# Tuning an antibody Fv against a glutaredoxin domain

The target is a glutaredoxin domain-containing protein from Eubacteriales: MKVIMYGTLICEDCVEALKVLEEKKIDVDFRDFNEKTENIKGFLKYRDELAMFDEIKKENKIGIPCFVLEDETITLDVEEVMKKAECE

The starting Fv, numbered sequentially along each chain: VH: EVQLVESGGGLVQPGGSLRLSCVASGFNLNKRSMNWVRQAPGKGLEWLSYIYRSGTIIYYADSVKGRFTISRDNAKNSMYLQMNSLRAEDTAVYYCVRDPANNIWLPGADQPGSWGQGTLVTVSS VL: DIVMTQSPLSLPVTPGEPASISCRSSQSTKLKYLDLLDWYLQKPGQSPQLLIYLASIRASGVPDRFSGSGSGTDFTLKISRVEAEDVGVYYCMQNGFQWTFGQGTRLEIK

Predicted structure:
């Protein structure tokens, strides 16, 4: 299973997510905000449009790590990524 | 301030069971993964188990797999280690440790690697 | 499993002199560009306390006489001038998944 992850290694939750996904041999396409501004812009298209981020924005949170799965499911929880990996 | 307090240690015979508790304060346990680490008297440190913040992703060291069970109760801000089929080599101080996720931009009050003070388990006839 | 090997295991030091502790991992400790290598000090009768994380970053409140260096598999902790309160056992730990610790280095004042 392949998954896109938006985030940055400054973020604790992003580092933990990468550790867990690598242990499970999940193929992570990491869209690192520190590498390219295009990765930030790609994330912001989701964050600015999807209602799932409304509470995130109210709480002044970034909303990372953000995972985009092959079926286009979007989640902020590595556990959901792990569940889908087990079904494949 | 982050604090972790272990309890439930004591003297137990080989083959017996104990349940250790770890109570967290100064942070919400439901937002952090947790670990157990032990140290036999006069020996080094040994990682035992990891539990994800939701409780559904769990790993064990080979030395305790099948005998120990990690769990958490986020409503009580607590983590547990159920230890069964205890052996003399399980004699150690047991620490709960907050999983730090390595981070270059640490705020001083939320440092990774917070440890409790430990609880002693002695397995002896 | 990743094996962490420390040397020396015993380190008697005269106060005011430098000390150096080596840690070698059997596999790379990198996650992307991060070196997931921590150093801990366990003072007598206490739980371990973090000194250095990500190979080289001092934890809050740690004096700048402590420094960490290295990358990949080879790491060094240095104390530029050992003080009496530095006595204890020093551990390196790979902080990837399923943590592993070095054997420890006991630093003593001679």
């Amino acid at each position: 299973m392949k998954v896109i992850m938006y985030g940055t290694l400054i973020c604790e939750d992003c580092v933990e997510a990468l550790k867990v996904l690598e242990e499970k041999k999940i193929d992570v396409d990491f869209r690192d905000f520190n590498e390219k501004t295009e990765n930030i812009k790609g994330f912001l298209k989701y964050r600015d449009e999807l209602a799932m981020f409304d509470e995130i924005k109210k709480e002044n949170k970034i909303g990372i790590p953000c995972f985009v799965l092959e079926d286009e499911t979007i989640t902020l929880d590595v556990e959901e990524v792990m569940k889908k990996a087990e079904c494949e | 301030e982050v604090q972790l307090v272990e309890s439930g240690g004591g003297l137990v015979q080989p083959g017996g069971s104990l349940r250790l508790s770890c109570v967290a304060s100064g942070f919400n346990l439901n937002k952090r993964s947790m670990n157990w680490v032990r140290q036999a008297p006069g020996k080094g440190l040994e990682w035992l188990s990891y539990i994800y913040r939701s409780g559904t992703i769990i790993y064990y060291a080979d030395s305790v797999k099948g005998r120990f069970t990690i769990s958490r109760d986020n409503a009580k801000n607590s983590m547990y280690l159920q230890m069964n089929s205890l052996r003399a080599e399980d004699t150690a101080v047991y620490y709960c440790v907050r999983d730090p996720a390595n981070n270059i931009w640490l705020p001083g009050a939320d440092q990774p690697g917070s440890w409790g003070q430990g609880t002693l388990v002695t397995v002896s006839s | 499993d990743i094996v962490m090997t420390q040397s020396p295991l015993s380190l008697p030091v005269t106060p005011g002199e430098p000390a150096s502790i080596s840690c070698r991992s059997s596999q790379s400790t990198k996650l992307k560009y991060l070196d997931l290598l921590d150093w801990y000090l366990q003072k007598p009768g206490q739980s371990p306390q973090l000194l250095i994380y990500l190979a080289s970053i001092r934890a809050s409140g740690v004096p700048d006489r402590f420094s960490g260096s290295g990358s990949g598999t080879d790491f060094t902790l240095k104390i530029s001038r050992v003080e009496a309160e530095d006595v204890g056992v020093y551990y390196c730990m790979q902080n990837g998944f399923q943590w592993t610790f070095g054997q420890g280095t006991r630093l003593e004042i001679k």

Every structure and binding effect here comes from computation rather than experiment.

## CDR-L1 and the neighbouring loops

VL L31 rests against the target's V15 and L18. Is VL L31→F a gain or a loss for predicted binding? Seemingly a loss. The ring keeps those partners and adds K19, but VH A101 leaves target E12 and VH N103 loses its hydrogen bond to the I10 backbone. The extra bulk may nudge CDR-H3 out of place.

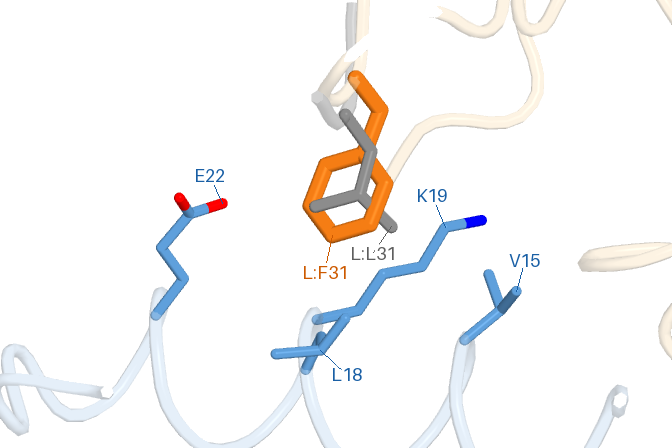
VL L31→F near target V15, L18, K19 and E22, with the old side chain gray, the new one orange and the target blue. In every panel, a dashed line is a polar contact in that particular model; the discussion ignores those that don't recur across predictions.

VH D99 sits close to the like-charged target E16, and VL L31 still covers V15 and L18. What happens with VH D99→N + VL L31→R? Predicted binding gets weaker. VH N99 only grazes E12, VL R31 forms a salt bridge with E22, and the Fv shifts. The bridge may not repay the lost hydrophobic contact, though either substitution could be responsible.

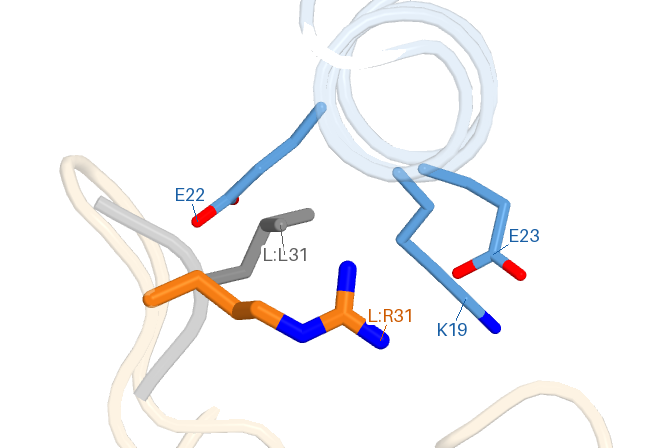
VL L31→R near target K19, E22 and E23, with the parent laid onto the new pose.

VH S33 hydrogen-bonds to target E16, while VL K32 lies against L9 and F30. Does VH S33→D + VL K32→P favour binding or disfavour it? The prediction strongly disfavours it. This mutant cannot be placed reliably on the target, so there are no contacts to read. Aspartate could repel E16, and proline could distort CDR-L1.

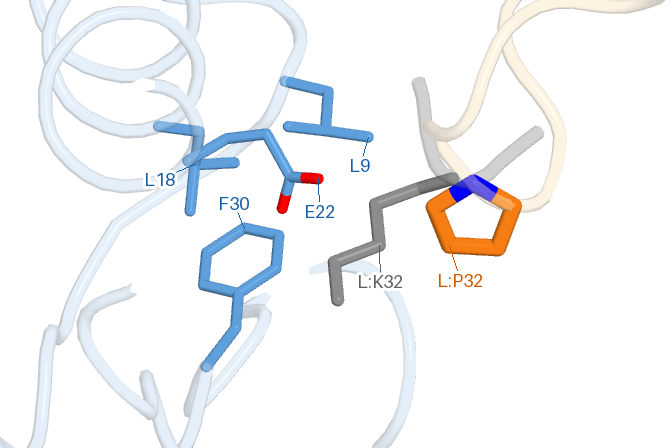
VL K32→P with target L9, L18, E22 and F30.

VL L34 touches target L9. Is VL L34→T harmful or helpful to the modelled complex? Harmful. Threonine scarcely reaches L9, and neighbouring VL Y33 loses its hydrogen bond to target N34. The shorter side chain probably leaves this hydrophobic spot underfilled.

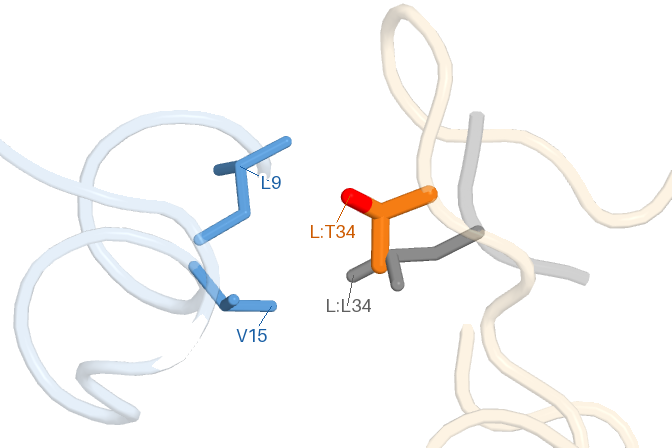
VL L34→T beside target L9 and V15.

In CDR-L3, VL N95 hydrogen-bonds to target K19 through both backbone and side chain, and VL F97 leans on K19 and E23. Would you call VL N95→E + VL F97→D a gain or a loss? A predicted loss. VL E95 keeps only the backbone bond, and VL D97 puts negative charge beside E23. Repulsion and the missing ring plausibly outweigh a new salt bridge between VH D99 and K19.

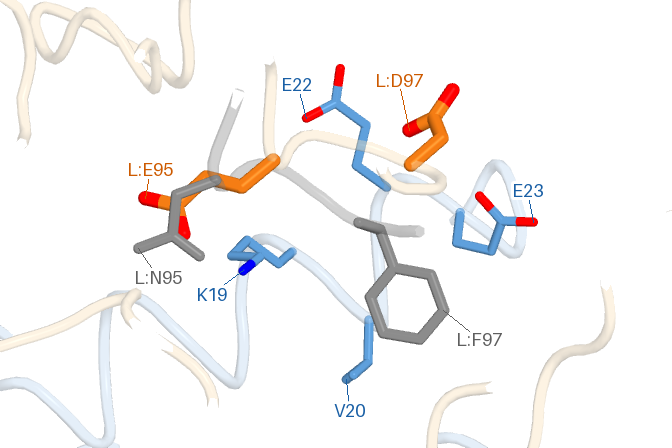
VL N95→E + VL F97→D near target K19, V20, E22 and E23.

## The heavy-chain loops

VH Y52 contacts target E16 and V78 and hydrogen-bonds to D77, while VH S54 hydrogen-bonds to E79. What follows from VH Y52→F + VH S54→G? Predicted binding improves, and this mutant becomes the parent. Both hydrogen bonds go, but VH F52 now also touches E79. Nearby, VH T56 adds a backbone bond to E79, VH I57 meets M82, and VH R53 pairs with E16. Shedding the hydroxyls may let CDR-H2 settle closer, though neither substitution is tested alone.

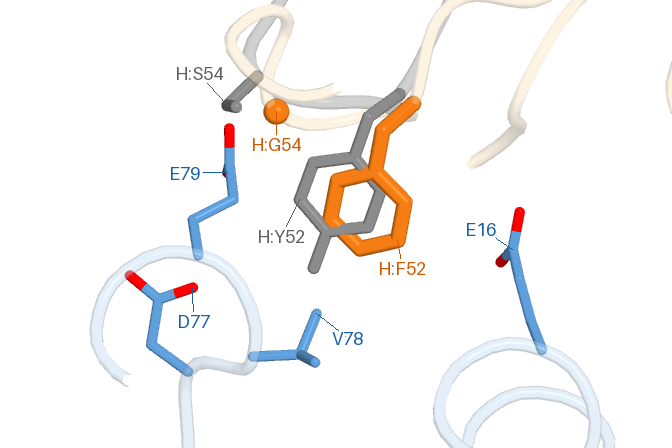
VH Y52→F + VH S54→G with target E16, D77, V78 and E79.

VH R53 now forms salt bridges with target D13 and E16, and VH N103 lies against I10, hydrogen-bonding to its backbone. Is binding favoured by VH R53→K + VH N103→T? The prediction says yes, and both substitutions are carried forward. VH K53 keeps only the D13 bridge, while VH T103 retains the I10 contacts and also touches E12. Compact threonine may suit that target loop, but the contacts don't clearly explain the gain.

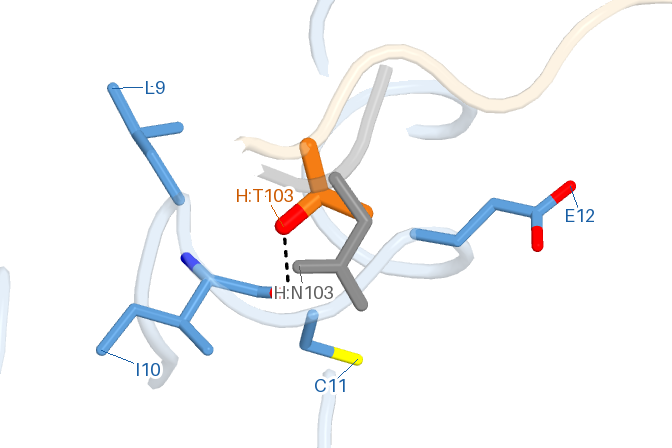
VH N103→T beside target L9, I10, C11 and E12.

VH L29, in CDR-H1, has no lasting contact with the target. Does VH L29→F help or harm the complex? Neither; it is predicted to be roughly neutral, and the parent stays. Phenylalanine makes no stable contact either, which probably explains the indifference.

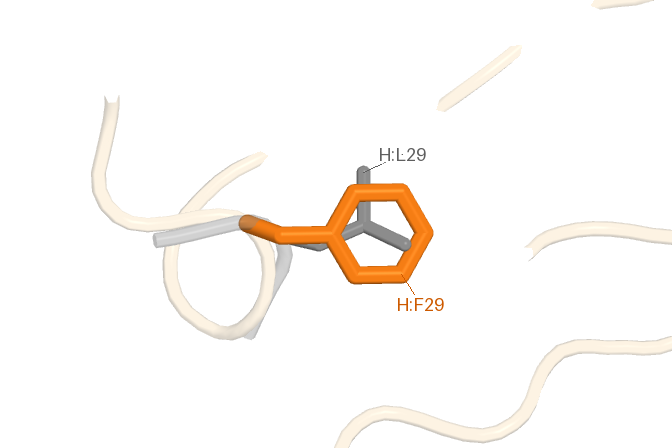
VH L29→F, with no target residue close enough to draw.

VH G54 just brushes target E79, and VH T103 nestles against I10 and E12. Gain or loss for VH G54→N + VH T103→W? A large predicted loss. VH N54 hydrogen-bonds to E79, but VH T56 loses its backbone bond there, and VH W103 finds no steady partner. Tryptophan may be too big for the site, and losing the glycine may add to the cost.

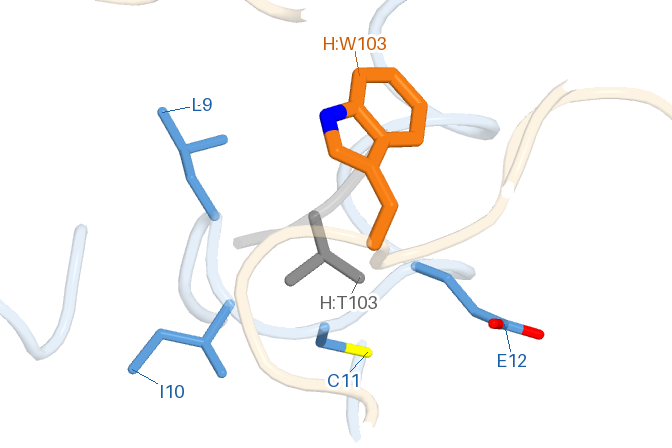
VH T103→W with target L9, I10, C11 and E12.

## Around the CDR-H2 turn

VH G54 and VH G55 both only skim target E79. What happens if we go with VH G54→R + VH G55→H? Binding is expected to weaken. Neither new side chain engages the target consistently, although arginine might seem a natural partner for glutamate. The glycines may matter more for the backbone shapes they allow than for their contacts.

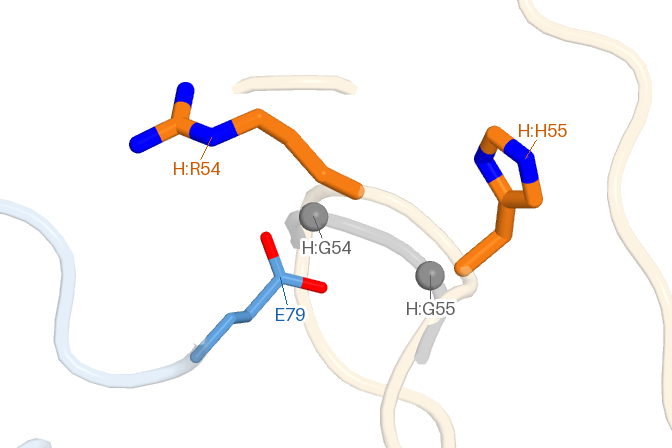
VH G54→R + VH G55→H near target E79.

VH G54 sits at the fringe of target E79, and VL Y33 rests on L9. Does VH G54→A + VL Y33→H favour or disfavour predicted binding? It disfavours it. VL H33 still touches L9, but VL K32 no longer does. VH A54 hardly meets E79, and the VH T56 backbone bond disappears, as it does with asparagine at VH position 54. That suggests a preference for glycine, though histidine may share the blame.

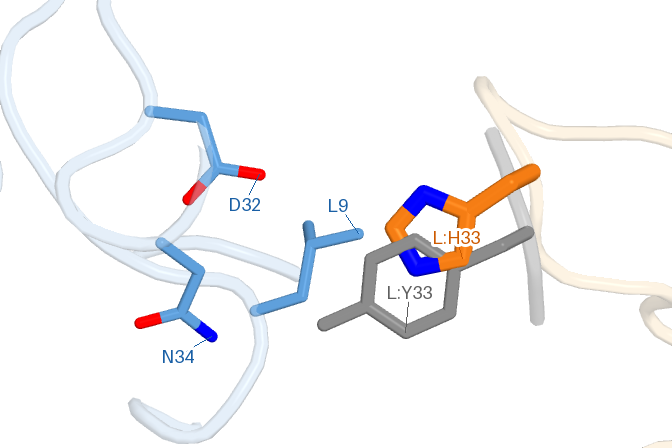
VL Y33→H with target L9, D32 and N34.

VH G55 makes only glancing contact with target E79. Is VH G55→A, on its own, helpful or harmful? Harmful, the prediction says. Alanine is just as marginal at E79, and no lost contact accounts for the drop. A turn that needs glycine's backbone freedom would fit both this mutant and the one with histidine here.

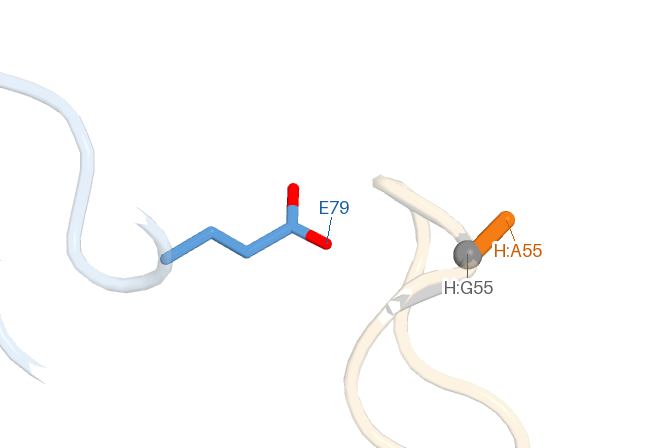
VH G55→A next to target E79.

VH T56 holds target E79 through backbone and side-chain hydrogen bonds, while VH D99 remains near E16. Is VH T56→I + VH D99→Y a gain or a loss? Seemingly a wash in predicted binding, so the parent stays. VH I56 still lies against E79 but keeps only the backbone bond. VH Y99 removes the like-charge pairing, touches E16 and hydrogen-bonds to K19. A cost at one site may cancel a benefit at the other.

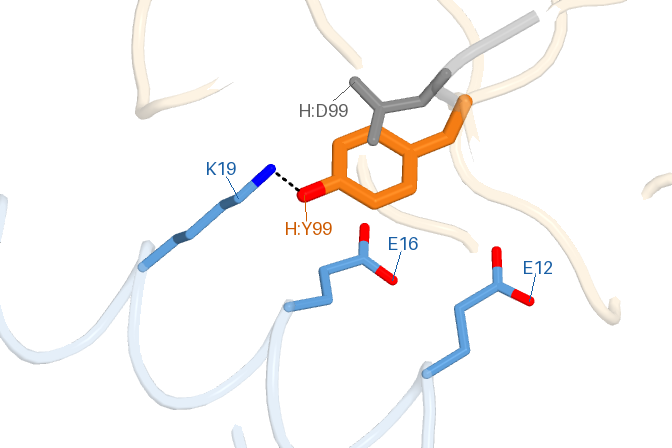
VH D99→Y with target E12, E16 and K19.

## The light chain along the target helix

In the current parent, VL L34 spans target L9 and V15. What does VL L34→V do? Modelled binding gets weaker. Valine touches L9 but loses V15. Since similarly shaped threonine also fares worse, leucine's reach probably matters, beyond simply being nonpolar.

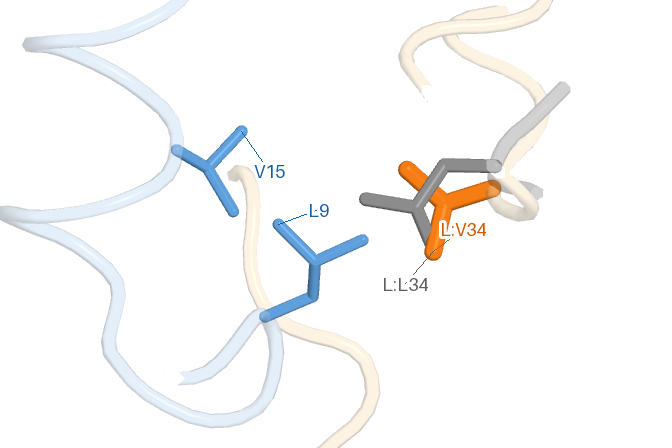
VL L34→V beside target L9 and V15.

VL F97 lies across target K19, V20 and E23. Does VL F97→L favour binding or disfavour it? It is predicted to favour it, and the mutant becomes the parent. Leucine keeps the same partners, while VH F52 gains V20 and VL N95 bonds to K19 through its side chain again. A smaller hydrophobic residue may let the surrounding loops fit the helix more snugly.

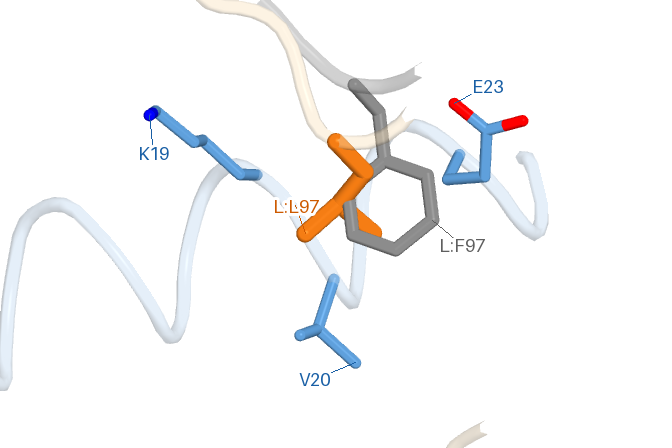
VL F97→L against target K19, V20 and E23.

## The whole interface

The best design carries VH Y52→F + VH R53→K + VH S54→G + VH N103→T + VL F97→L. Its predicted binding is far better than that of the starting Fv, and its interface is modelled with confidence.

Its sequence is: VH: EVQLVESGGGLVQPGGSLRLSCVASGFNLNKRSMNWVRQAPGKGLEWLSYIFKGGTIIYYADSVKGRFTISRDNAKNSMYLQMNSLRAEDTAVYYCVRDPANTIWLPGADQPGSWGQGTLVTVSS VL: DIVMTQSPLSLPVTPGEPASISCRSSQSTKLKYLDLLDWYLQKPGQSPQLLIYLASIRASGVPDRFSGSGSGTDFTLKISRVEAEDVGVYYCMQNGLQWTFGQGTRLEIK

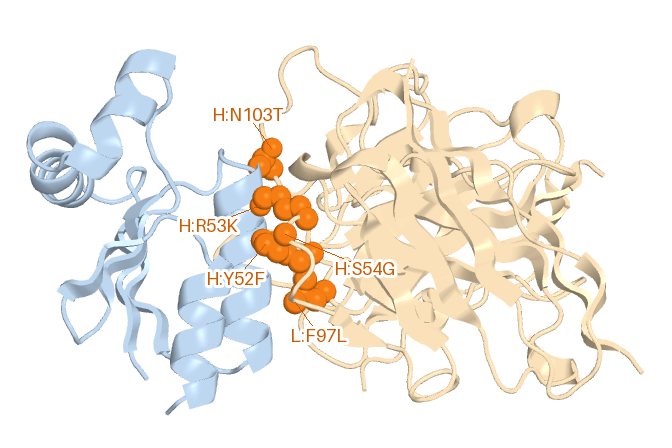
The final complex, with the target pale blue, the binder pale orange and side chains that differ from the start as orange spheres.

The predictions favour leucine along the target's hydrophobic patches: VL L31 on V15 and L18, VL L34 between L9 and V15, and VL L97 over V20 and the flanking K19 and E23. Size matters, since phenylalanine does worse at VL positions 31 and 97, and shorter residues do worse at VL position 34.

On the heavy chain, the favoured design sets nonpolar VH F52 and VH I57 against target V20, V78 and M82, with glycines at VH positions 54 and 55 and a compact VH T103 beside I10. The target's charged residues get polar partners: VH K53 for D13, VH S33 and VH Y50 for E16, VH T56 for E79, VL N95 for K19 and VL Q98 for E23.

The predictions argue against replacing the glycines of the CDR-H2 turn. On evidence from paired substitutions only, they also disfavour new acidic residues facing target E16 or E23, proline at VL position 32, tryptophan at VH position 103, and trading the hydrophobic contact of VL L31 for a salt bridge.